Designing an antibody against indole-3-glycerol phosphate synthase

A surface made largely of loops and crowded with charged side chains poses a chemical problem: each charge a binder covers loses some of its water and needs a partner in return. This site on indole-3-glycerol phosphate synthase (trpC) from Aeropyrum pernix mixes arginines and lysines with acidic residues and a few nonpolar ones.

Target sequence: MRDSFLQKAIASAKDRTSLLEEIAGNCSPKPGRPSLSSSIREWVYRVGGAVIAEYKRCSPSAGAISTLDPVSYVQATRDASAAYSVLTEPNWFCGSIELIPYFARYKPVLAKDFIVSETQIRIAACMGASAALLIMEALTPRELQELAAAASRYGVEVLVETPDASHAVEASRLAPGSIIGVNSRDLKTLRVDYEAMLREVSKAREQLPGEVILVAESGIDSPDKALKAFKAGAQAILVGTAFMKNPQLREKILAELLQIP

Starting antibody Fv: VH: EVQLVQSGAEVKKPGESLKISCKGSGYSFTSYWIEWVRQMPGKGLEWMGEIDPDDSYTKYEKNFKGQVTISADKSISTAYLQWSSLKASDTAMYYCARGTYWDLSPKYAFDIWGQGTLVTVSS VL: EIVLTQSPGTLSLSPGERATLSCRSSQSLVFDDSNTYLHWYQQKPGQAPRLLIYKVSNRDSGIPDRFSGSGSGTDFTLTISRLEPEDFAVYYCMQGYHYPLTFGGGTKVEIK

The predicted pose of the binder on its target:
Amino acid sequence: MRDSFLQKAIASAKDRTSLLEEIAGNCSPKPGRPSLSSSIREWVYRVGGAVIAEYKRCSPSAGAISTLDPVSYVQATRDASAAYSVLTEPNWFCGSIELIPYFARYKPVLAKDFIVSETQIRIAACMGASAALLIMEALTPRELQELAAAASRYGVEVLVETPDASHAVEASRLAPGSIIGVNSRDLKTLRVDYEAMLREVSKAREQLPGEVILVAESGIDSPDKALKAFKAGAQAILVGTAFMKNPQLREKILAELLQIP
Amino acid sequence: EVQLVQSGAEVKKPGESLKISCKGSGYSFTSYWIEWVRQMPGKGLEWMGEIDPDDSYTKYEKNFKGQVTISADKSISTAYLQWSSLKASDTAMYYCARGTYWDLSPKYAFDIWGQGTLVTVSS
Amino acid sequence: EIVLTQSPGTLSLSPGERATLSCRSSQSLVFDDSNTYLHWYQQKPGQAPRLLIYKVSNRDSGIPDRFSGSGSGTDFTLTISRLEPEDFAVYYCMQGYHYPLTFGGGTKVEIK
């Protein structure tokens, strides 16, 4: 039986958690971490949409994406970003938990990794993360519920990444109060389906209460694609590779949002 | 020898059902996706969808979703394309192809093609 | 949906001549610095397509070196340096990364 990328990433995350416990000990979450959801809602109120800028040096399908350092990335992106998504997965994304403090000084940080234990959530909060990613396709319903409950105990918000509208609705039931993402990337093929993501965001928006924050993920590489995602019902977009290659794209997206009446 | 062998040509009437097959040999069938491609008479190539034969996970092009069923039986290294009710507009050549290997460095190309199955639907 | 536009529709040439086939994408196919999933297929009359070039410029196993691919972003080219009698066929480009997977409309290379 072959192992998918997701299965390999989960196994790696379990191994990494043991090392993290040895290194970090019993650290406590940093006080005063800003709210990811509040920042998103503020940007939606002011300009009609929020941008989560992702720092990602590598990916499994692309390999190396950019050598842009964290300081330069922040300087180019902070004025129009509601939050940062920071990859902490070291093997395929070239990330680290040590990157979190560089970004957390400026904006709420979503710790982006394959989270399989509450230790990962606690340690991300120790480093200053405001939220943690949970991948619905990586977790059983019970595991999702348990990790979301653990995040709540540590004062960490959750973004649950889902493949479609039906899973988005289920995720909202299993993890009440969480931010819900719809991802255009197929985790089995690693291909992108932007148009399907738009349809699924629209369906999810119709079925979820208005207070649930929807995030459109992956495949957004132009202002037009960003605006279509907001029009479909996403309150935030999460953009990685395109921003790593062209940080100024974010300012173009903001300029388009400010022109909407 | 690595090959995909498809079932023979079919002549059908509108409303009839049909299931055509694509048998892989000479390689690990469950290690590669199977792609289905339509070529209407005198026209180009159209991707219809794909299946992972290991667990039967499928993806469809939006206009084919609900119009055809893609399936596989890994115990006999065979993928299928099926219609519950054929239309005259289904008259075409249908190819299966070996898609991406499940590796972290995928080519996303179709490197082995079946010989094609001609389906003719006429009253 | 990514549209691939091939030109010319038909290319009439004699054996020994150089063929240059164009494929233009409706949006950039650059995903990263080293991976662009744009492929070329050959289809001879009455036969199934055959993979020629994968990821812009890589020849598939057994493909003669007279076939070469180049390009980036939205503009891609298949070149046949010296046409052989067996090269008269229809050539398709395909992008394999964005759903739905899409083919170009084809370029028919025919004998003058």

Residues are numbered sequentially along each chain, and those without a heavy-chain or light-chain label belong to the target. All structures and effects on binding here are computed, not measured.

1. Heavy-chain Thr30, in CDR-H1, hydrogen bonds through its backbone to Arg2. Does heavy-chain Thr30Tyr make the antibody a weaker binder in the prediction?

Result: Yes, weaker. The tyrosine keeps the backbone bond and rests against Arg2, while light-chain Tyr37 loses its hydrogen bond to the Ser61 backbone. These contacts do not clearly explain the decline. The starting design remains the current lead.

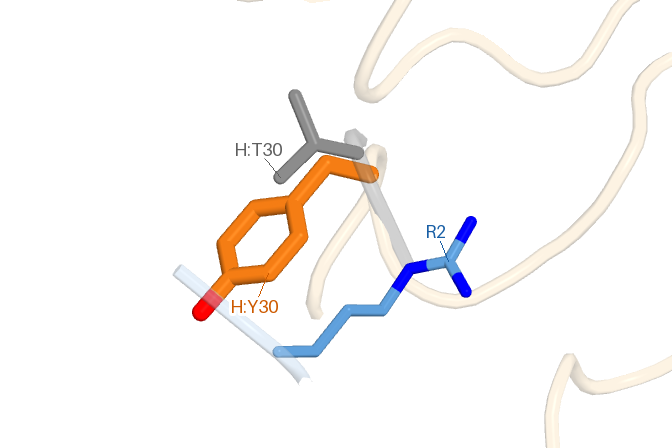
Heavy-chain Thr30Tyr beside Arg2, with the old side chain gray, the new one orange and the target blue. Only one of the repeated predictions is pictured each time, with dashes for its possible hydrogen bonds; the text follows the consensus of the predictions, so the two can differ.

2. Heavy-chain Leu104, in CDR-H3, lies against Phe5 and Trp92. In CDR-L1, light-chain Val30 has no lasting contact and light-chain Ser34 grazes Ala62. What is the net effect of heavy-chain Leu104Ser with light-chain Val30Glu/Ser34Gly?

Result: A large gain in predicted binding, and this design becomes the current lead. None of the new residues grips the target, but heavy-chain Tyr101 now meets Thr189 and Arg191, hydrogen bonding to the latter. The benefit may come from loops settling differently, though no single mutation can be credited.

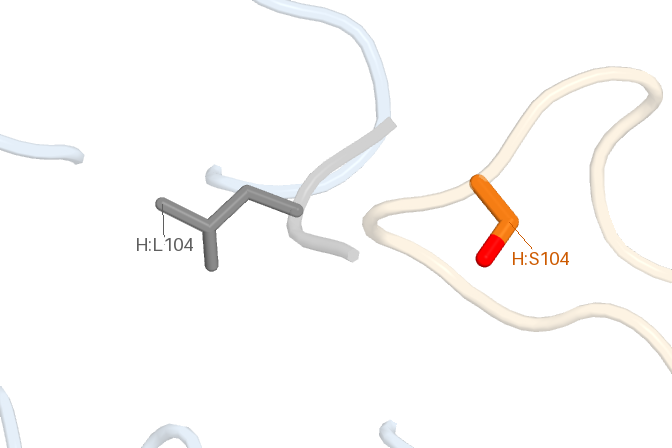
Heavy-chain Leu104Ser, with the old binder laid onto the new pose and no target residue near enough to draw.

3. Light-chain Asp33 hydrogen bonds to Ser59 and Ser61 and touches Ala62. Light-chain Phe31 and heavy-chain Ser56, in CDR-H2, make no stable contact. Might heavy-chain Ser56Asp with light-chain Phe31Tyr/Asp33Glu be expected to bind more poorly?

Result: Yes, poorer binding is expected, so the current lead stays. The tyrosine reaches the Ile220 backbone, Asp221, Thr241 and Ala242, and the glutamate pairs with Arg185. However, light-chain Asp32 gives up Arg185 and sits near the like-charged Asp221, and heavy-chain Tyr101 loses its hydrogen bond to Arg191. Together these costs may outweigh the gains.

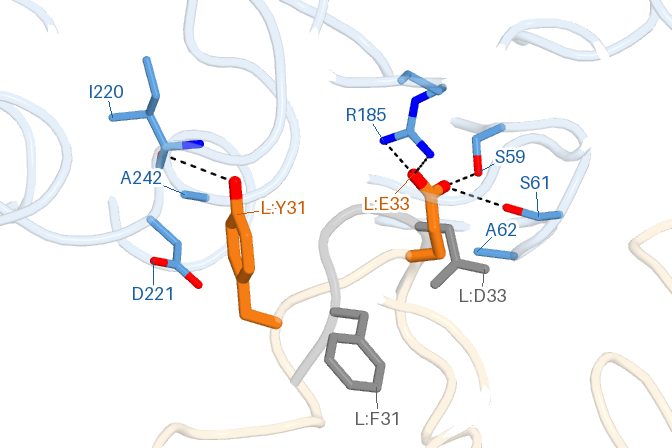
Light-chain Phe31Tyr/Asp33Glu with Ser59, Ser61, Ala62, Arg185, Ile220, Asp221 and Ala242.

4. Light-chain Asp33 still engages Ser59, Ser61 and Ala62, and light-chain Asn35 touches Ala62. Light-chain Leu29 and Asp60 have no firm target contact. Does light-chain Leu29Phe/Asp33Glu/Asn35Tyr/Asp60Phe reduce predicted affinity?

Result: No, it raises it, and all four mutations are carried forward. The glutamate, one carbon longer than aspartate, forms salt bridges with Lys56 and Arg185 and hydrogen bonds to Ser59 and Thr241. Light-chain Phe31 settles against Asp221, Ala242 and Lys245, while the new aromatic residues make little or no contact. The glutamate is a plausible contributor, but it also appears in design 3, so any benefit seems to depend on its surroundings.

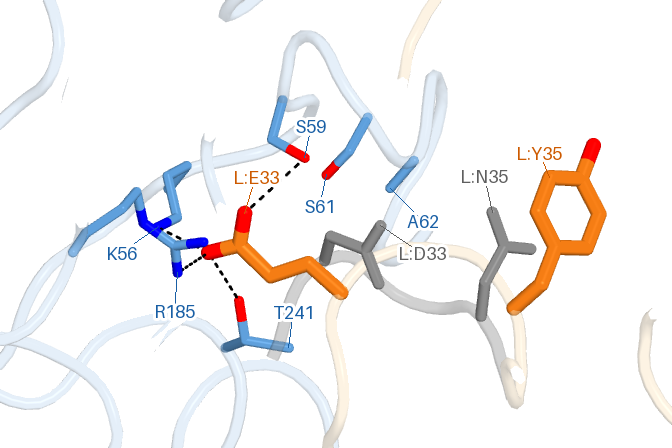
Light-chain Asp33Glu/Asn35Tyr with Lys56, Ser59, Ser61, Ala62, Arg185 and Thr241.

5. Light-chain Phe31 now lies against Asp221, Ala242, Lys245 and Asn246. What happens to binding in the light-chain Phe31Tyr variant?

Result: Predicted binding stays about the same, and the current lead is kept. The ring holds the same partners and its hydroxyl bonds to Asn246, while light-chain Asp32 loses a backbone bond to Lys245. The new bond may only replace one that water would provide.

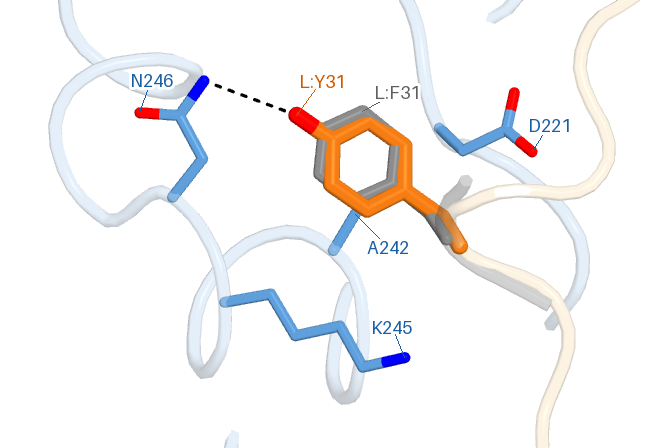
Light-chain Phe31Tyr with Asp221, Ala242, Lys245 and Asn246.

6. Heavy-chain Ser31 just brushes Arg2, and light-chain Phe31 covers the patch around Ala242. If the current lead acquires heavy-chain Ser31Asp and light-chain Phe31Tyr, which way does binding move?

Result: Probably nowhere; the prediction is flat and neither mutation is kept. The aspartate forms a salt bridge with Arg2 and the tyrosine bonds to Asn246, but heavy-chain Asp52 loses its salt bridge with Lys188. One ion pair may simply be traded for another.

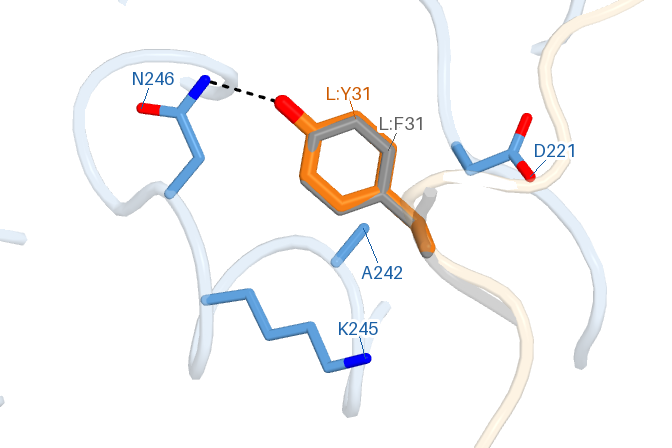
Light-chain Phe31Tyr beside Asp221, Ala242, Lys245 and Asn246.

7. Light-chain Tyr99, in CDR-L3, hydrogen bonds to Thr189, lies against Arg191 and Asp193, and pairs backbones with Val192. Does light-chain Tyr99Asn make the antibody a weaker binder?

Result: Yes, it is predicted to be far weaker, and the mutation is dropped. Asparagine keeps the backbone bond and the Asp193 contact but no longer reaches Thr189 or Arg191. This suggests that the long aromatic side chain supplies a hold that backbone pairing alone cannot.

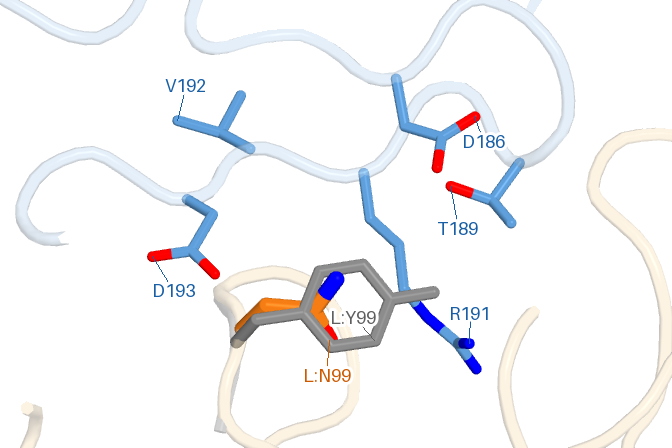
Light-chain Tyr99Asn with Asp186, Thr189, Arg191, Val192 and Asp193.

8. Heavy-chain Ser56 has no regular target partner, while light-chain Phe31 rests on the Ala242 patch. What is the net effect of heavy-chain Ser56Asp with light-chain Phe31Tyr?

Result: Essentially no net effect is computed, and the current lead stands. The aspartate finds no partner, and the tyrosine adds the Asn246 bond and a touch on Leu249. These extra contacts apparently count for little.

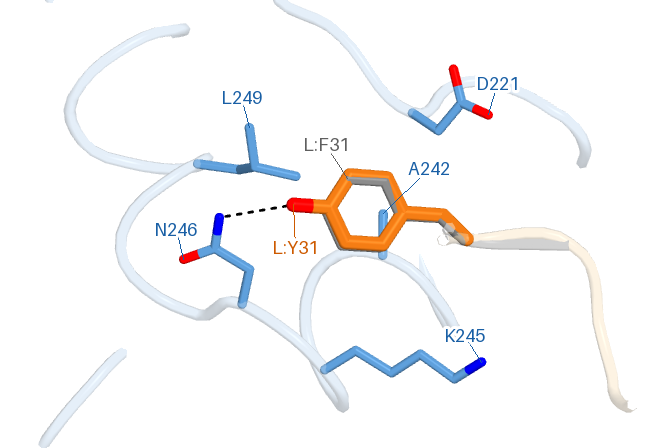
Light-chain Phe31Tyr with Asp221, Ala242, Lys245, Asn246 and Leu249.

9. Heavy-chain Lys107, in CDR-H3, only skims Ser61, and heavy-chain Ser56 remains unengaged. Might heavy-chain Ser56Asp/Lys107Glu be expected to bind more poorly?

Result: No; it is expected to bind better and becomes the current lead. Neither new side chain holds the target. Heavy-chain Asp54 gains a bond to the Arg2 backbone, but it does so in design 8 without benefit. A more negative binder may suit this arginine- and lysine-rich site at a distance. Design 8 hints that heavy-chain Lys107Glu matters more, although it is not tested alone.

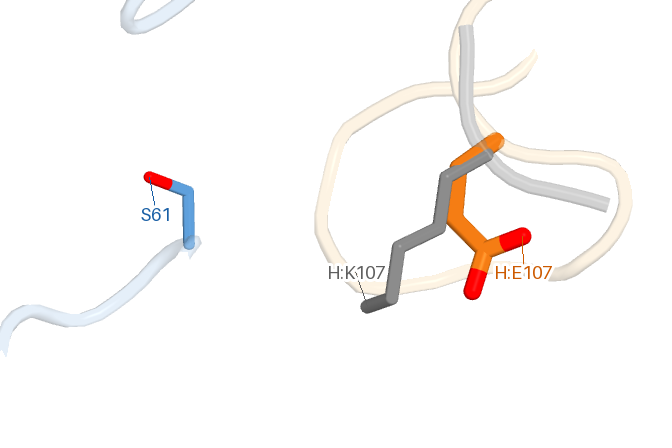
Heavy-chain Lys107Glu near Ser61.

10. Heavy-chain Ser31 grazes Arg2, light-chain Ser26 makes no lasting contact, and light-chain Phe31 covers Asp221, Ala242, Lys245 and Asn246. Does heavy-chain Ser31Asp with light-chain Ser26Glu/Phe31His reduce affinity?

Result: Yes, modelled affinity falls sharply, and the current lead stays. The histidine leaves the patch and bonds to Ser61, the aspartate makes a backbone bond to Arg2, and the glutamate has no partner. Light-chain Gln27 also releases Lys225. Losing the ring's packing is a likely cause, though the mutations are not separated here.

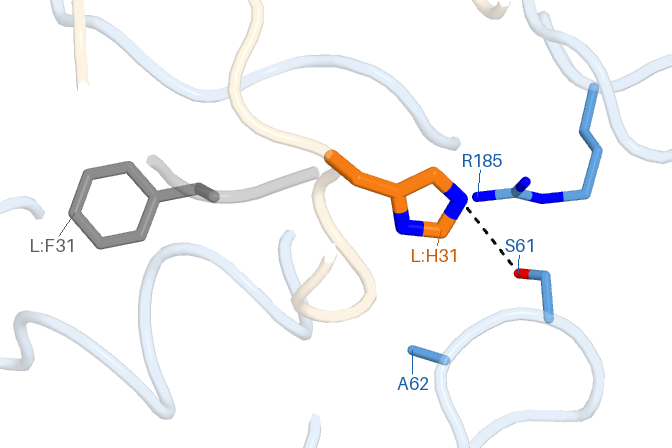
Light-chain Phe31His with Ser61, Ala62 and Arg185, the old binder laid onto the new pose.

11. Heavy-chain Glu35, in CDR-H1, scarcely reaches Arg191. What happens to binding in the heavy-chain Glu35Tyr variant?

Result: It is predicted to stay put, and the mutation is not kept. The tyrosine lies against Arg191 and hydrogen bonds to it, while Arg2 changes heavy-chain partners and light-chain Gln27 loses Lys225. Gains and losses may cancel.

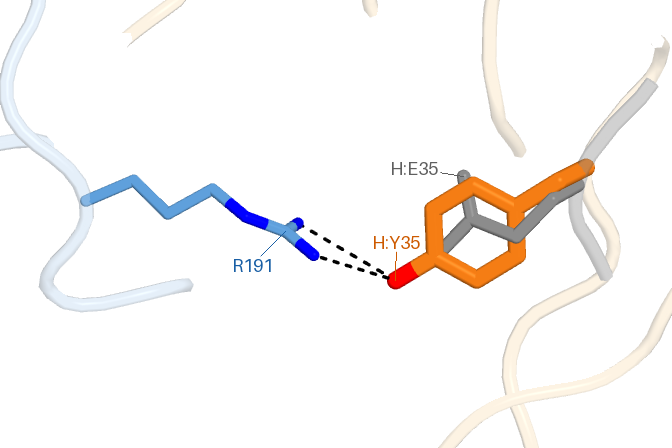
Heavy-chain Glu35Tyr beside Arg191.

12. In the current lead, heavy-chain Ser31 still brushes Arg2 and light-chain Phe31 occupies the Ala242 patch. If this background acquires heavy-chain Ser31Asp and light-chain Phe31Tyr, which way does binding move?

Result: Computed binding stays flat, as in design 6, and the current lead is unchanged. The tyrosine again bonds to Asn246, but the aspartate hardly meets Arg2, suggesting that their earlier salt bridge is unreliable.

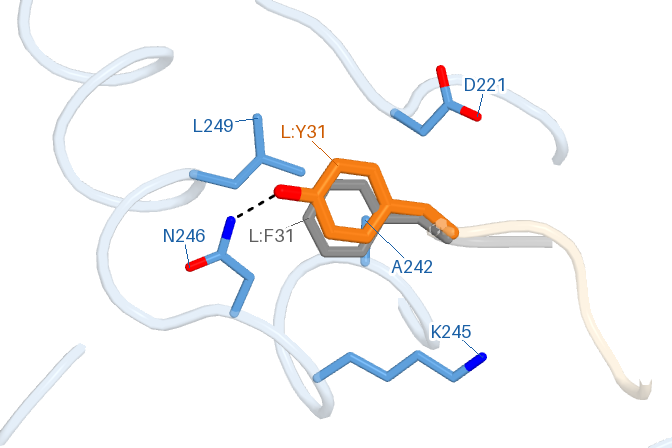
Light-chain Phe31Tyr among Asp221, Ala242, Lys245, Asn246 and Leu249.

13. Heavy-chain Ser31 has only its glancing contact with Arg2. Does heavy-chain Ser31Asp alone make the antibody a weaker binder?

Result: No, predicted binding is about unchanged, and the serine stays. The aspartate bonds to Arg2 through its backbone, which needs no acidic side chain. This neutral outcome points to the light-chain mutations as the likelier source of the loss in design 10.

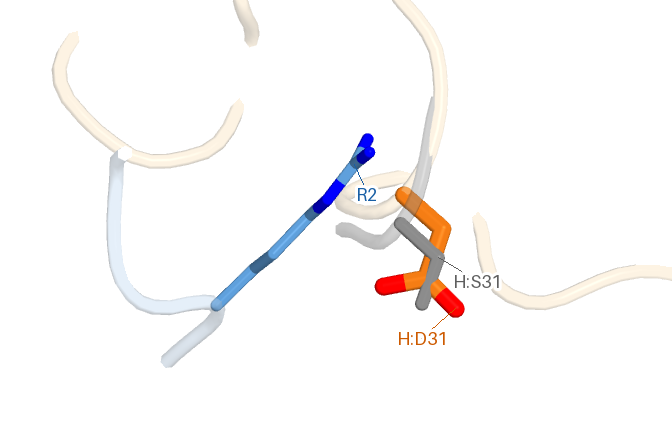
Heavy-chain Ser31Asp beside Arg2.

14. Light-chain Leu101, in CDR-L3, rests against Arg191. What is the net effect of light-chain Leu101Arg?

Result: A large loss in predicted binding, so the leucine stays. The new arginine puts positive charge beside Arg191, and repulsion probably replaces useful packing. Heavy-chain Asp52 and Lys59 also lose their respective salt bridges with the target's Arg2 and Asp186.

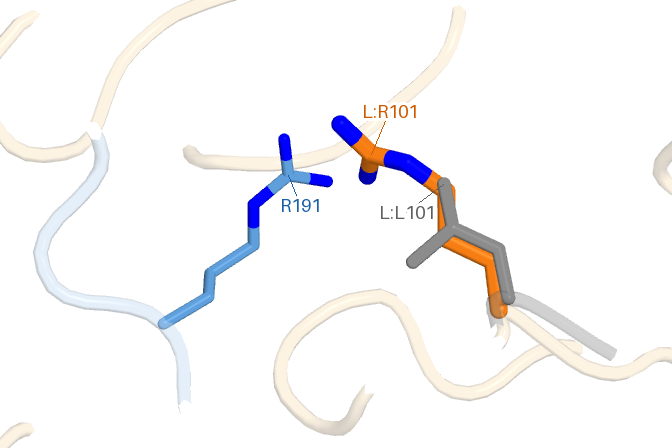
Light-chain Leu101Arg beside Arg191.

The best overall is design 9, predicted to bind far better than the start, with a confidently modelled interface. It carries heavy-chain Ser56Asp/Leu104Ser/Lys107Glu and light-chain Leu29Phe/Val30Glu/Asp33Glu/Ser34Gly/Asn35Tyr/Asp60Phe.

Final sequence: VH: EVQLVQSGAEVKKPGESLKISCKGSGYSFTSYWIEWVRQMPGKGLEWMGEIDPDDDYTKYEKNFKGQVTISADKSISTAYLQWSSLKASDTAMYYCARGTYWDSSPEYAFDIWGQGTLVTVSS VL: EIVLTQSPGTLSLSPGERATLSCRSSQSFEFDEGYTYLHWYQQKPGQAPRLLIYKVSNRFSGIPDRFSGSGSGTDFTLTISRLEPEDFAVYYCMQGYHYPLTFGGGTKVEIK

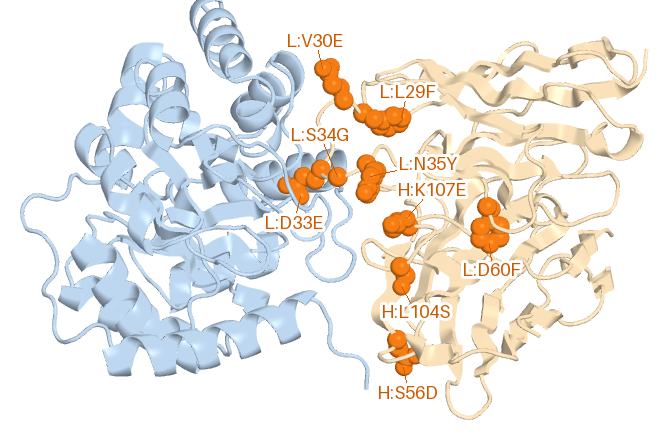
The final complex, with the target pale blue, the binder pale orange and side chains that differ from the start as orange spheres.

The predictions favor a binder built around the target loop from Arg185 to Asp193. They call for a tyrosine at light-chain 99 and an uncharged packing residue such as leucine at light-chain 101, both against Arg191. Around them, heavy-chain Glu50 pairs with Arg191, heavy-chain Asp52 and Asp55 with Lys188, and heavy-chain Lys59 with Asp186. Heavy-chain Trp33, Tyr57 and Tyr108 and light-chain Tyr97 add aromatic contacts. These surrounding positions are not tested by mutation.

In CDR-L1, the predictions favor phenylalanine or tyrosine at light-chain 31 over the Ala242 patch, and a glutamate at light-chain 33 that reaches both Lys56 and Arg185. Smaller residues at heavy-chain 104 and light-chain 34, and acids at heavy-chain 56 and 107, also accompany predicted gains, though like that glutamate they are seen only in combinations. Extra contacts with Arg2 or Asn246 bring no predicted gain in themselves. The changes to avoid are placing positive charge beside Arg191, removing the ring at light-chain 99 and, less certainly, putting histidine at light-chain 31.